# Side-chain recognition between a nanobody and a CdiI domain protein

The target is a CdiI immunity protein domain-containing protein from Enterobacterales.

Target sequence: MFIVYLWDKVVGESITALEDFPGNESFLIRDDRCRYPLLSELSNCDMEIFSDEQLGELREEISNLMRYELSGQDVQDYLLSVIALIDQADSDSKSILFSPF

Starting nanobody, numbered sequentially rather than by an antibody scheme: QVQLQESGGGLVQAGGSLRLSCAKSGRFLRFLVMGWFRQAPGKEREFVAAINLNGDRTNYADSVKGRFTILRDKGMNTAYLQMNSLEPEDTAVYYCAANLSGSFKPEFFAFWGQGTQVTVSS

Backbone model:
């Protein structure tokens, strides 16, 4: 399971995290590097952090995931919350951290 | 999309009381600060009150201190504004607001409700 944090990379601490969604790795990890260059970097072995201009790209990848790949209300609601966290990170000049730990 | 929903607005006579409620409608978010703002016709939106996640820190605008109380249901992401000793000058649209940053500064509130009208008649 990935935990998705609003992250302060200057201090090296989490500000908050989304509520848990067990099994979210099954739809967050993508193997299409052309369509999902950022989400395809996710793995069950490492944390990934996205900052600055990557936040707009990540937001678009999540939106495309919702539009074209995935259905189900729980998954859609979760992905909407990921987008809200990305928008907060962009507004506050913070980061998004995906942690499999 | 709307992450917050206000209720409890209405018409009340001066000296009366109202209780506003704000509930999280979005799933999976953990708001660190919830608060209330208001906007009277022809005026800029102003801060009223805010409360942190644990409920142990609050902040109030000077114009409402002693009359308004902000409360938060710790388990439910629900905030309340108890408004007592209402004056005609309290007439406004009241907005619930929240943030994920933990700041009490007005500019850090990024999540907003649609607003509920409070009208205080003399």

All structures and binding effects described here are computed predictions, not experimental findings.

## 1. Arg27 to Lys, Phe28 to Val and Leu100 to Lys

Together, these mutations are a predicted loss for binding. In the starting binder's CDR1, Arg27 forms salt bridges with target Asp74 and Asp77, while Phe28 lies against target Glu19, Phe21, Asp77 and Tyr78. In CDR3, Leu100 meets target Thr16 and Gln88. The variant cannot be placed reliably, perhaps because it gives up both an aromatic ring and a nonpolar contact. The starting design remains the incumbent.

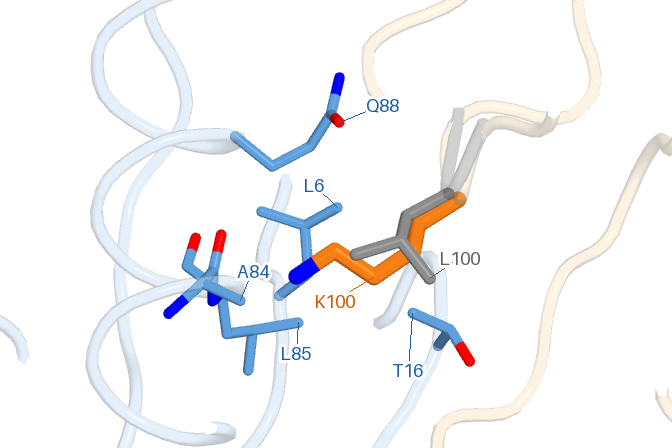
Leu100 to Lys, overlaid on the earlier pose, with the old side chain gray, the new one orange and target residues, including Thr16, Leu85 and Gln88, blue. Throughout, dashed lines are the polar contacts of just the one model drawn; only those that persist from model to model count as bonds in the text.

## 2. Phe108 to Ser

The computed effect of Phe108 to Ser on binding is positive. This CDR3 phenylalanine only grazes target Asp92, and serine makes no persistent contact, so the contacts do not explain the gain. Ser108 is carried forward.

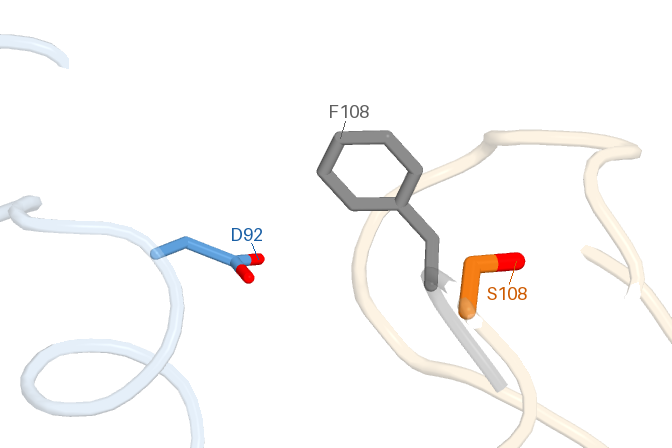
Phe108 to Ser beside target Asp92.

## 3. Phe28 to Tyr, Arg30 to Glu and Leu32 to Ile

Relative to the incumbent, these CDR1 mutations are predicted to strongly disfavor complex formation. Binder Arg30 normally rests against target Glu19, and binder Leu32 against target Ile15 and Thr16. No dependable pose emerges for the variant. Repulsion between the new glutamate and target Glu19 is a plausible cause, though it is not tested separately.

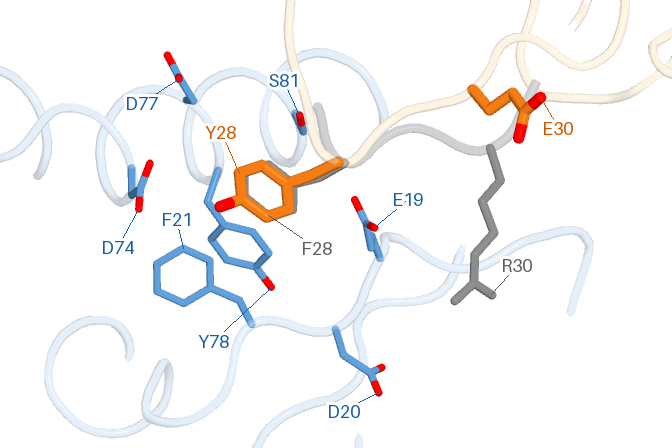
Phe28 to Tyr and Arg30 to Glu near target Glu19, Phe21 and Tyr78.

## 4. Phe28 to Tyr, Arg30 to Ile and Leu32 to Glu

With these mutations, the binder is expected to hold the target less firmly, and the incumbent stays. The variant's geometry is uncertain. Isoleucine removes the positive charge beside target Glu19, while glutamate would bring a carboxylate to target Ile15 and Thr16, where leucine supplies nonpolar contact. Either could contribute.

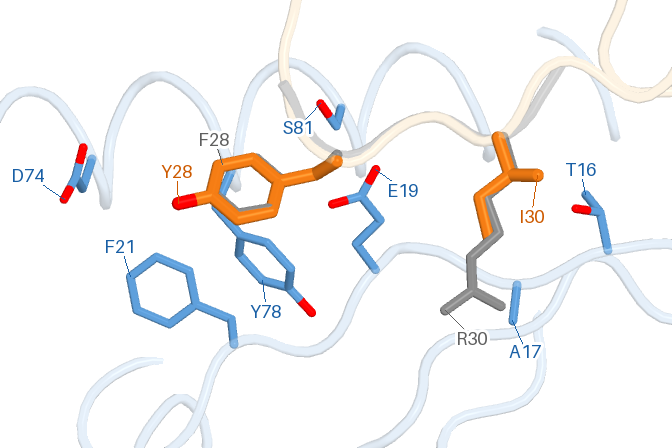
Phe28 to Tyr and Arg30 to Ile near target Thr16, Glu19 and Phe21.

## 5. Phe28 to Gln, Leu32 to Asp and Ser101 to Trp

For the binder carrying these mutations, modelled association is strongly disfavored relative to the incumbent. Two hydrophobic CDR1 contacts become polar, and a bulky ring replaces a CDR3 serine that only brushes target Ile15, Gln88 and Asp92. Without a trustworthy pose, lost packing and possible crowding cannot be told apart.

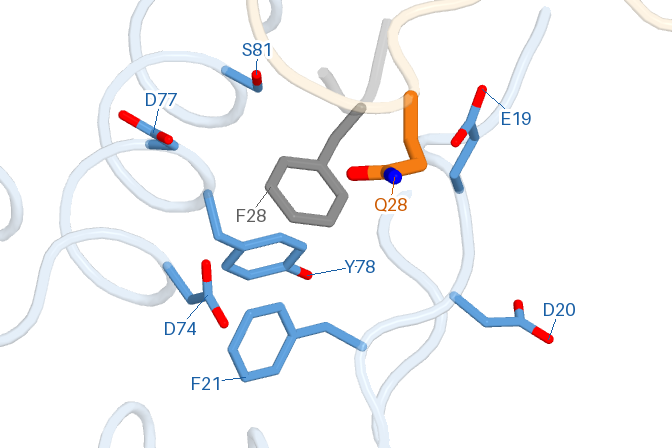
Phe28 to Gln, overlaid on the earlier pose, among target Glu19, Phe21, Asp77 and Tyr78.

## 6. Leu100 to Gln

According to the prediction, the Leu100 to Gln variant binds far worse than the incumbent. The binder's leucine sits against Leu85 and Gln88 on a target helix, and the variant finds no reliable placement. Glutamine is similar in size but polar, which suggests that this site depends on hydrophobic contact.

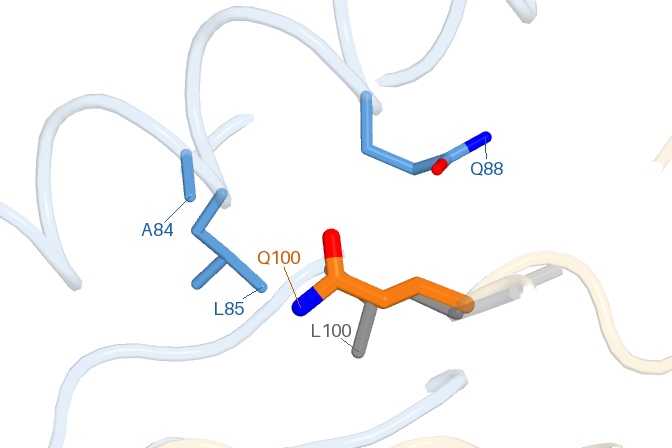
Leu100 to Gln, overlaid on the earlier pose, beside target Ala84, Leu85 and Gln88.

## 7. Leu29 to Glu, Leu100 to His and Ser101 to Asn

This combination amounts to a large predicted loss for binding. Binder Leu29 covers target Ser81 and Ala84, next to the helical surface met by binder Leu100, whereas binder Ser101 makes only glancing contact. The new contacts are unresolved, but replacing both leucines with polar groups probably makes this surface costlier to bury.

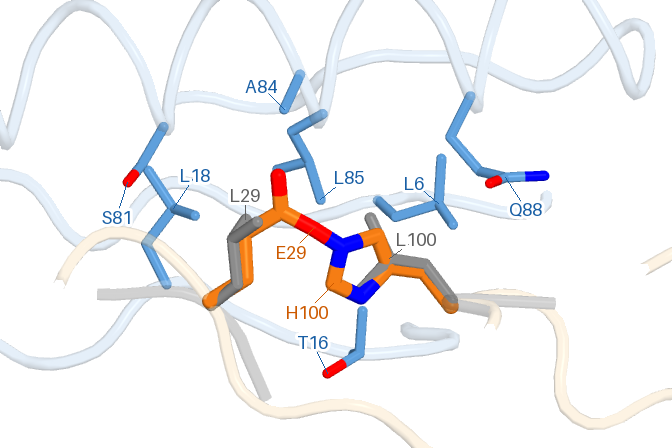
Leu100 to His and Leu29 to Glu, overlaid on the earlier pose, near target Ser81, Ala84, Leu85 and Gln88.

## 8. Phe28 to Tyr and Ala110 to Leu

The predicted effect of this pair on binding is positive, and both mutations enter the incumbent. Tyrosine preserves the contacts with target Glu19, Phe21, Asp77 and Tyr78, including the backbone-to-backbone hydrogen bond with Glu19. In CDR3, Ala110 scarcely reaches target Gln88, whereas leucine lies against target Asp87, Gln88 and Ser91.

Elsewhere, binder Arg30 gains a salt bridge with target Glu19, and binder Leu100 a backbone hydrogen bond to target Gln88. Binder Arg27 and Leu32 lose packing against target Asp77 and Ile15, respectively. Leucine's longer reach is a reasonable explanation, but neither mutation is isolated.

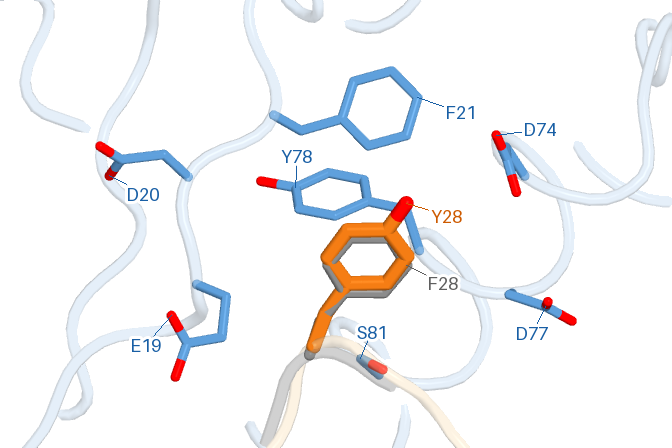
Phe28 to Tyr among target Glu19, Phe21, Asp77 and Tyr78.

## 9. Tyr28 to Arg and Leu29 to Tyr

Compared with the incumbent, these mutations seem in the model to strongly disfavor complex formation. No convincing pose results. A flexible cation may be a poor substitute for the ring against target Phe21 and Tyr78, and tyrosine may be too bulky for the leucine's place at target Ser81 and Ala84.

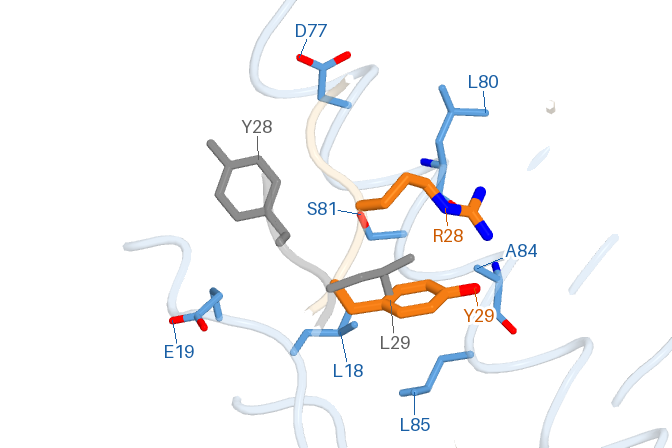
Tyr28 to Arg and Leu29 to Tyr, overlaid on the earlier pose, near target Glu19, Asp77, Ser81 and Ala84.

## 10. Tyr28 to Ile

With Tyr28 to Ile, the binder is predicted to hold the target far less firmly. The pose shifts, the tyrosine's packing and backbone hydrogen bond disappear, and isoleucine merely skims target Leu18. Hydrophobicity alone appears insufficient here, since a short, branched side chain lacks the reach and flat face of a ring.

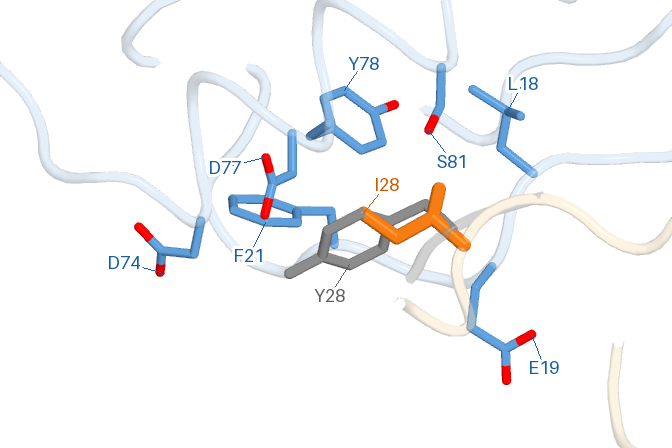
Tyr28 to Ile near target Leu18, Glu19, Phe21 and Tyr78.

## 11. Arg27 to Thr, Arg30 to Met and Phe111 to Val

For this variant, computed association is strongly disfavored relative to the incumbent. Binder Arg27 and Arg30 form salt bridges with target Asp74 and Glu19, respectively, and binder Phe111 rests on target Ala84. The variant's placement is unresolved, but neutral replacements cannot keep those salt bridges, which may account for part of the loss.

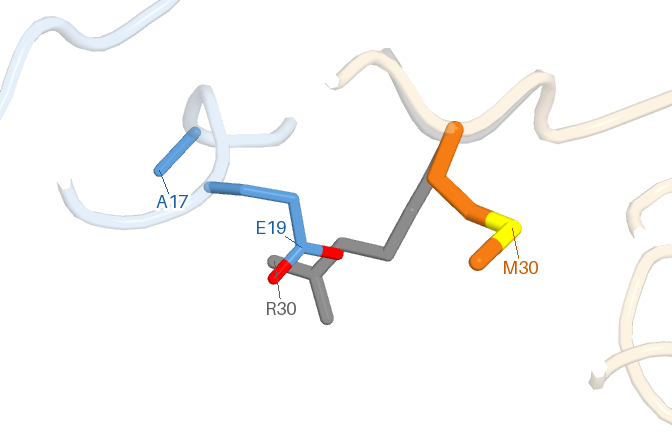
Arg30 to Met, overlaid on the earlier pose, beside target Ala17 and Glu19.

## 12. Ser101 to Val

The prediction has the Ser101 to Val variant binding better than the incumbent, which it replaces. Serine only brushes the target, whereas valine fits against target Leu6, Gln88, Asp92 and Lys94. Its methyl groups probably fill spare room, using the carbon portions of polar side chains as well as the leucine. Binder Ser108 also gains a backbone hydrogen bond to target Gln88 and a hydrogen bond to target Asp92.

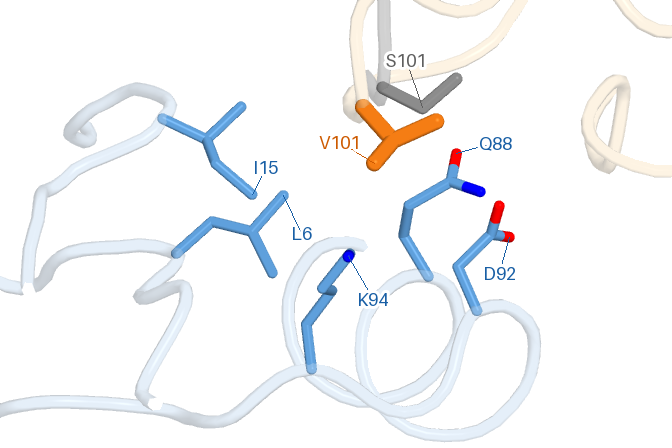
Ser101 to Val among target Leu6, Ile15, Gln88, Asp92 and Lys94.

## 13. Tyr28 to Lys

Tyr28 to Lys is a large loss for predicted binding. The ring that meets target Phe21 and Tyr78 is gone, and no well-defined complex emerges. Although target Glu19 and Asp77 are close by, a positive charge apparently cannot make up for aromatic packing.

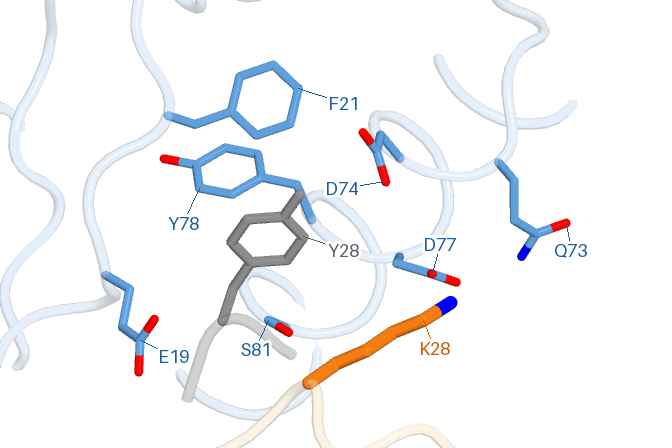
Tyr28 to Lys, overlaid on the earlier pose, among target Glu19, Phe21, Asp77 and Tyr78.

## 14. Leu100 to Phe and Glu107 to Arg

The modelled effect of these CDR3 mutations on binding is strongly negative. In the incumbent, Leu100 fits against target Ala84, Leu85 and Gln88, while binder Glu107 hardly reaches target Ser91. The variant has no reliable pose. Phenylalanine may be too large for the leucine's site, although the charge reversal could also matter.

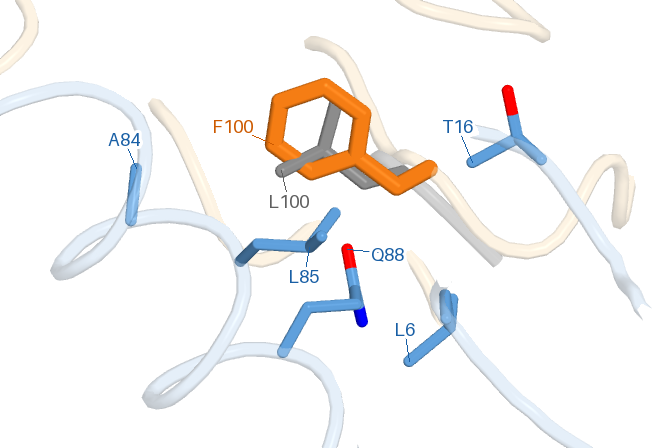
Leu100 to Phe near target Ala84, Leu85 and Gln88.

## 15. Leu32 to Met and Leu100 to Gln

Relative to the incumbent, this pair is expected to strongly disfavor complex formation. Binder Leu32 contacts target Thr16 and binder Leu100 the helix around target Leu85, but their replacements cannot be placed with confidence. Glutamine alone causes a large loss in trial 6 and could suffice here, leaving methionine's effect unknown.

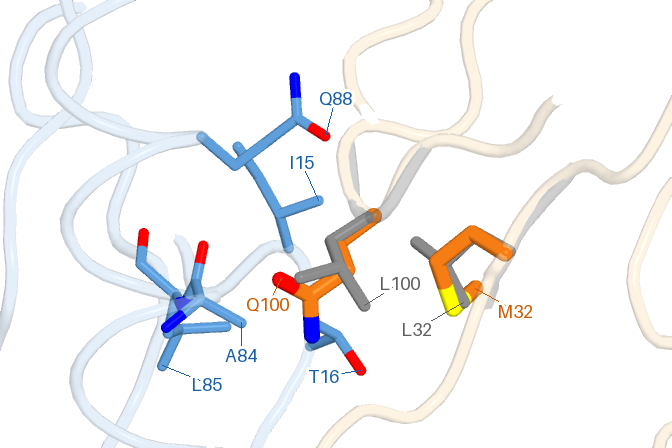
Leu100 to Gln and Leu32 to Met, overlaid on the earlier pose, near target Thr16, Leu85 and Gln88.

## 16. Arg27 to Leu, Tyr28 to Arg and Leu29 to Gln

With these mutations, the modelled binder holds the target far less firmly. Binder position 27 trades salt bridges with target Asp74 and Asp77 for contact with target Ser81. Binder Arg28 still meets target Phe21 and Tyr78, but its backbone hydrogen bond is to target Ser81 instead of Glu19.

Binder Gln29 adds hydrogen bonds to target Thr16, Ser81 and the Leu18 backbone. Meanwhile, binder Leu32 loses target Thr16, and binder Val101 loses target Leu6 and Lys94. The new polar contacts apparently do not repay the lost salt bridges and packing.

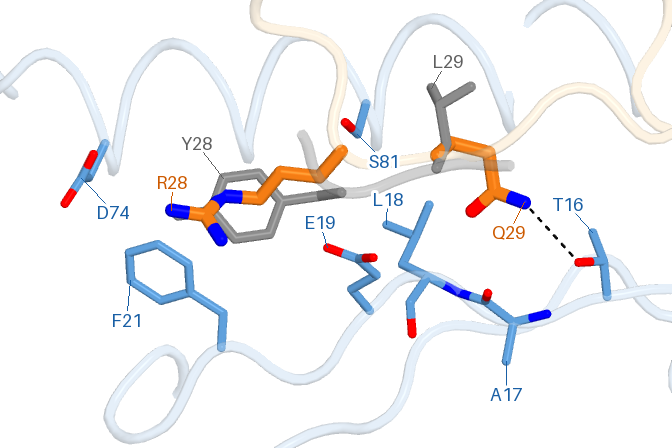
Tyr28 to Arg and Leu29 to Gln near target Thr16, Leu18, Phe21 and Ser81.

## 17. Gly55 to Asp, Lys105 to Arg and Phe111 to Asn

For the binder carrying these mutations, predicted association is favored over the incumbent, and all three are kept. Position 55 in CDR2 makes no lasting contact before or after. In CDR3, Arg105 just reaches target Asp92, which lysine does not, and Asn111 exchanges packing against target Ala84 for light contact with Ala84 and Gln88.

Binder Arg30 gains a backbone hydrogen bond to target Thr16 and packing against target Glu19, while binder Leu110 loses target Ser91. The benefit may be indirect, as contacts at the mutated positions do not explain it.

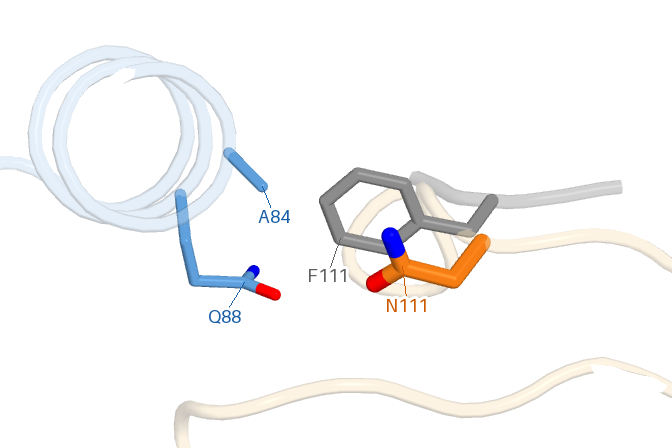
Phe111 to Asn beside target Ala84 and Gln88.

## 18. Arg30 to Ile, Leu32 to Glu and Asn111 to Phe

According to the prediction, this variant binds worse than the incumbent. Binder Ile30 still touches target Glu19 but loses the salt bridge, along with the backbone hydrogen bond to target Thr16. Binder Glu32 keeps contact with target Thr16 and adds a hydrogen bond to it, but gives up target Ile15. Binder Phe111 and Leu110 regain packing against target Ala84 and Ser91, respectively, which seems insufficient to offset the CDR1 changes.

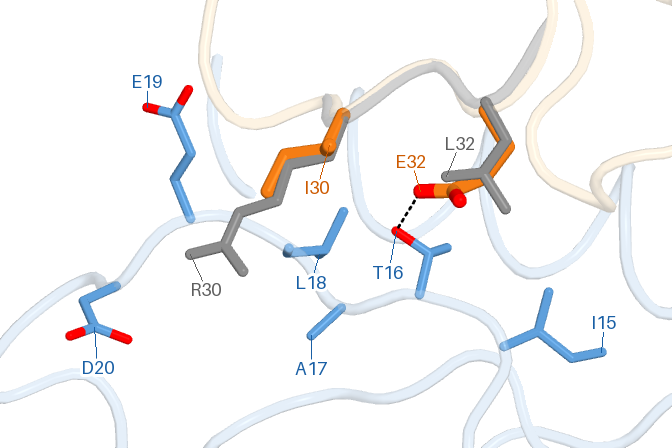
Arg30 to Ile and Leu32 to Glu near target Ile15, Thr16 and Glu19.

## What the target wants from a binder

The best design is that of trial 17, predicted to bind far better than the start. It carries Phe28 to Tyr, Gly55 to Asp, Ser101 to Val, Lys105 to Arg, Phe108 to Ser, Ala110 to Leu and Phe111 to Asn, and its interface is modelled with confidence.

Final sequence: QVQLQESGGGLVQAGGSLRLSCAKSGRYLRFLVMGWFRQAPGKEREFVAAINLNDDRTNYADSVKGRFTILRDKGMNTAYLQMNSLEPEDTAVYYCAANLVGSFRPESFLNWGQGTQVTVSS

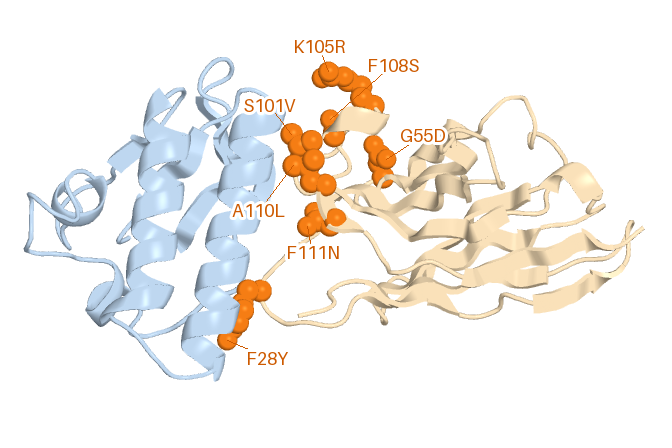
The final complex, with the target pale blue, the binder pale orange and side chains that differ from the start as orange spheres.

In CDR1, the predictions favor an aromatic ring at position 28, either Phe or Tyr, against target Glu19, Phe21, Asp77 and Tyr78. They also favor arginines at binder positions 27 and 30, paired with target Asp74 and Glu19, and leucines at 29 and 32, although the evidence for these comes only from combined mutations.

In CDR3, they favor nonpolar side chains of modest size around target Gln88: leucine at 100, valine at 101 and, less certainly, leucine at 110. Serine is preferred to phenylalanine at binder position 108, where it can hydrogen-bond to target Asp92.

The changes to avoid, on these predictions, are a nonaromatic residue at binder position 28, a polar or possibly a bulkier one at 100, loss of the CDR1 arginines, and acidic groups at 29, 30 or 32. Charge pairing appears to help this interface only while its aromatic and aliphatic packing stays intact.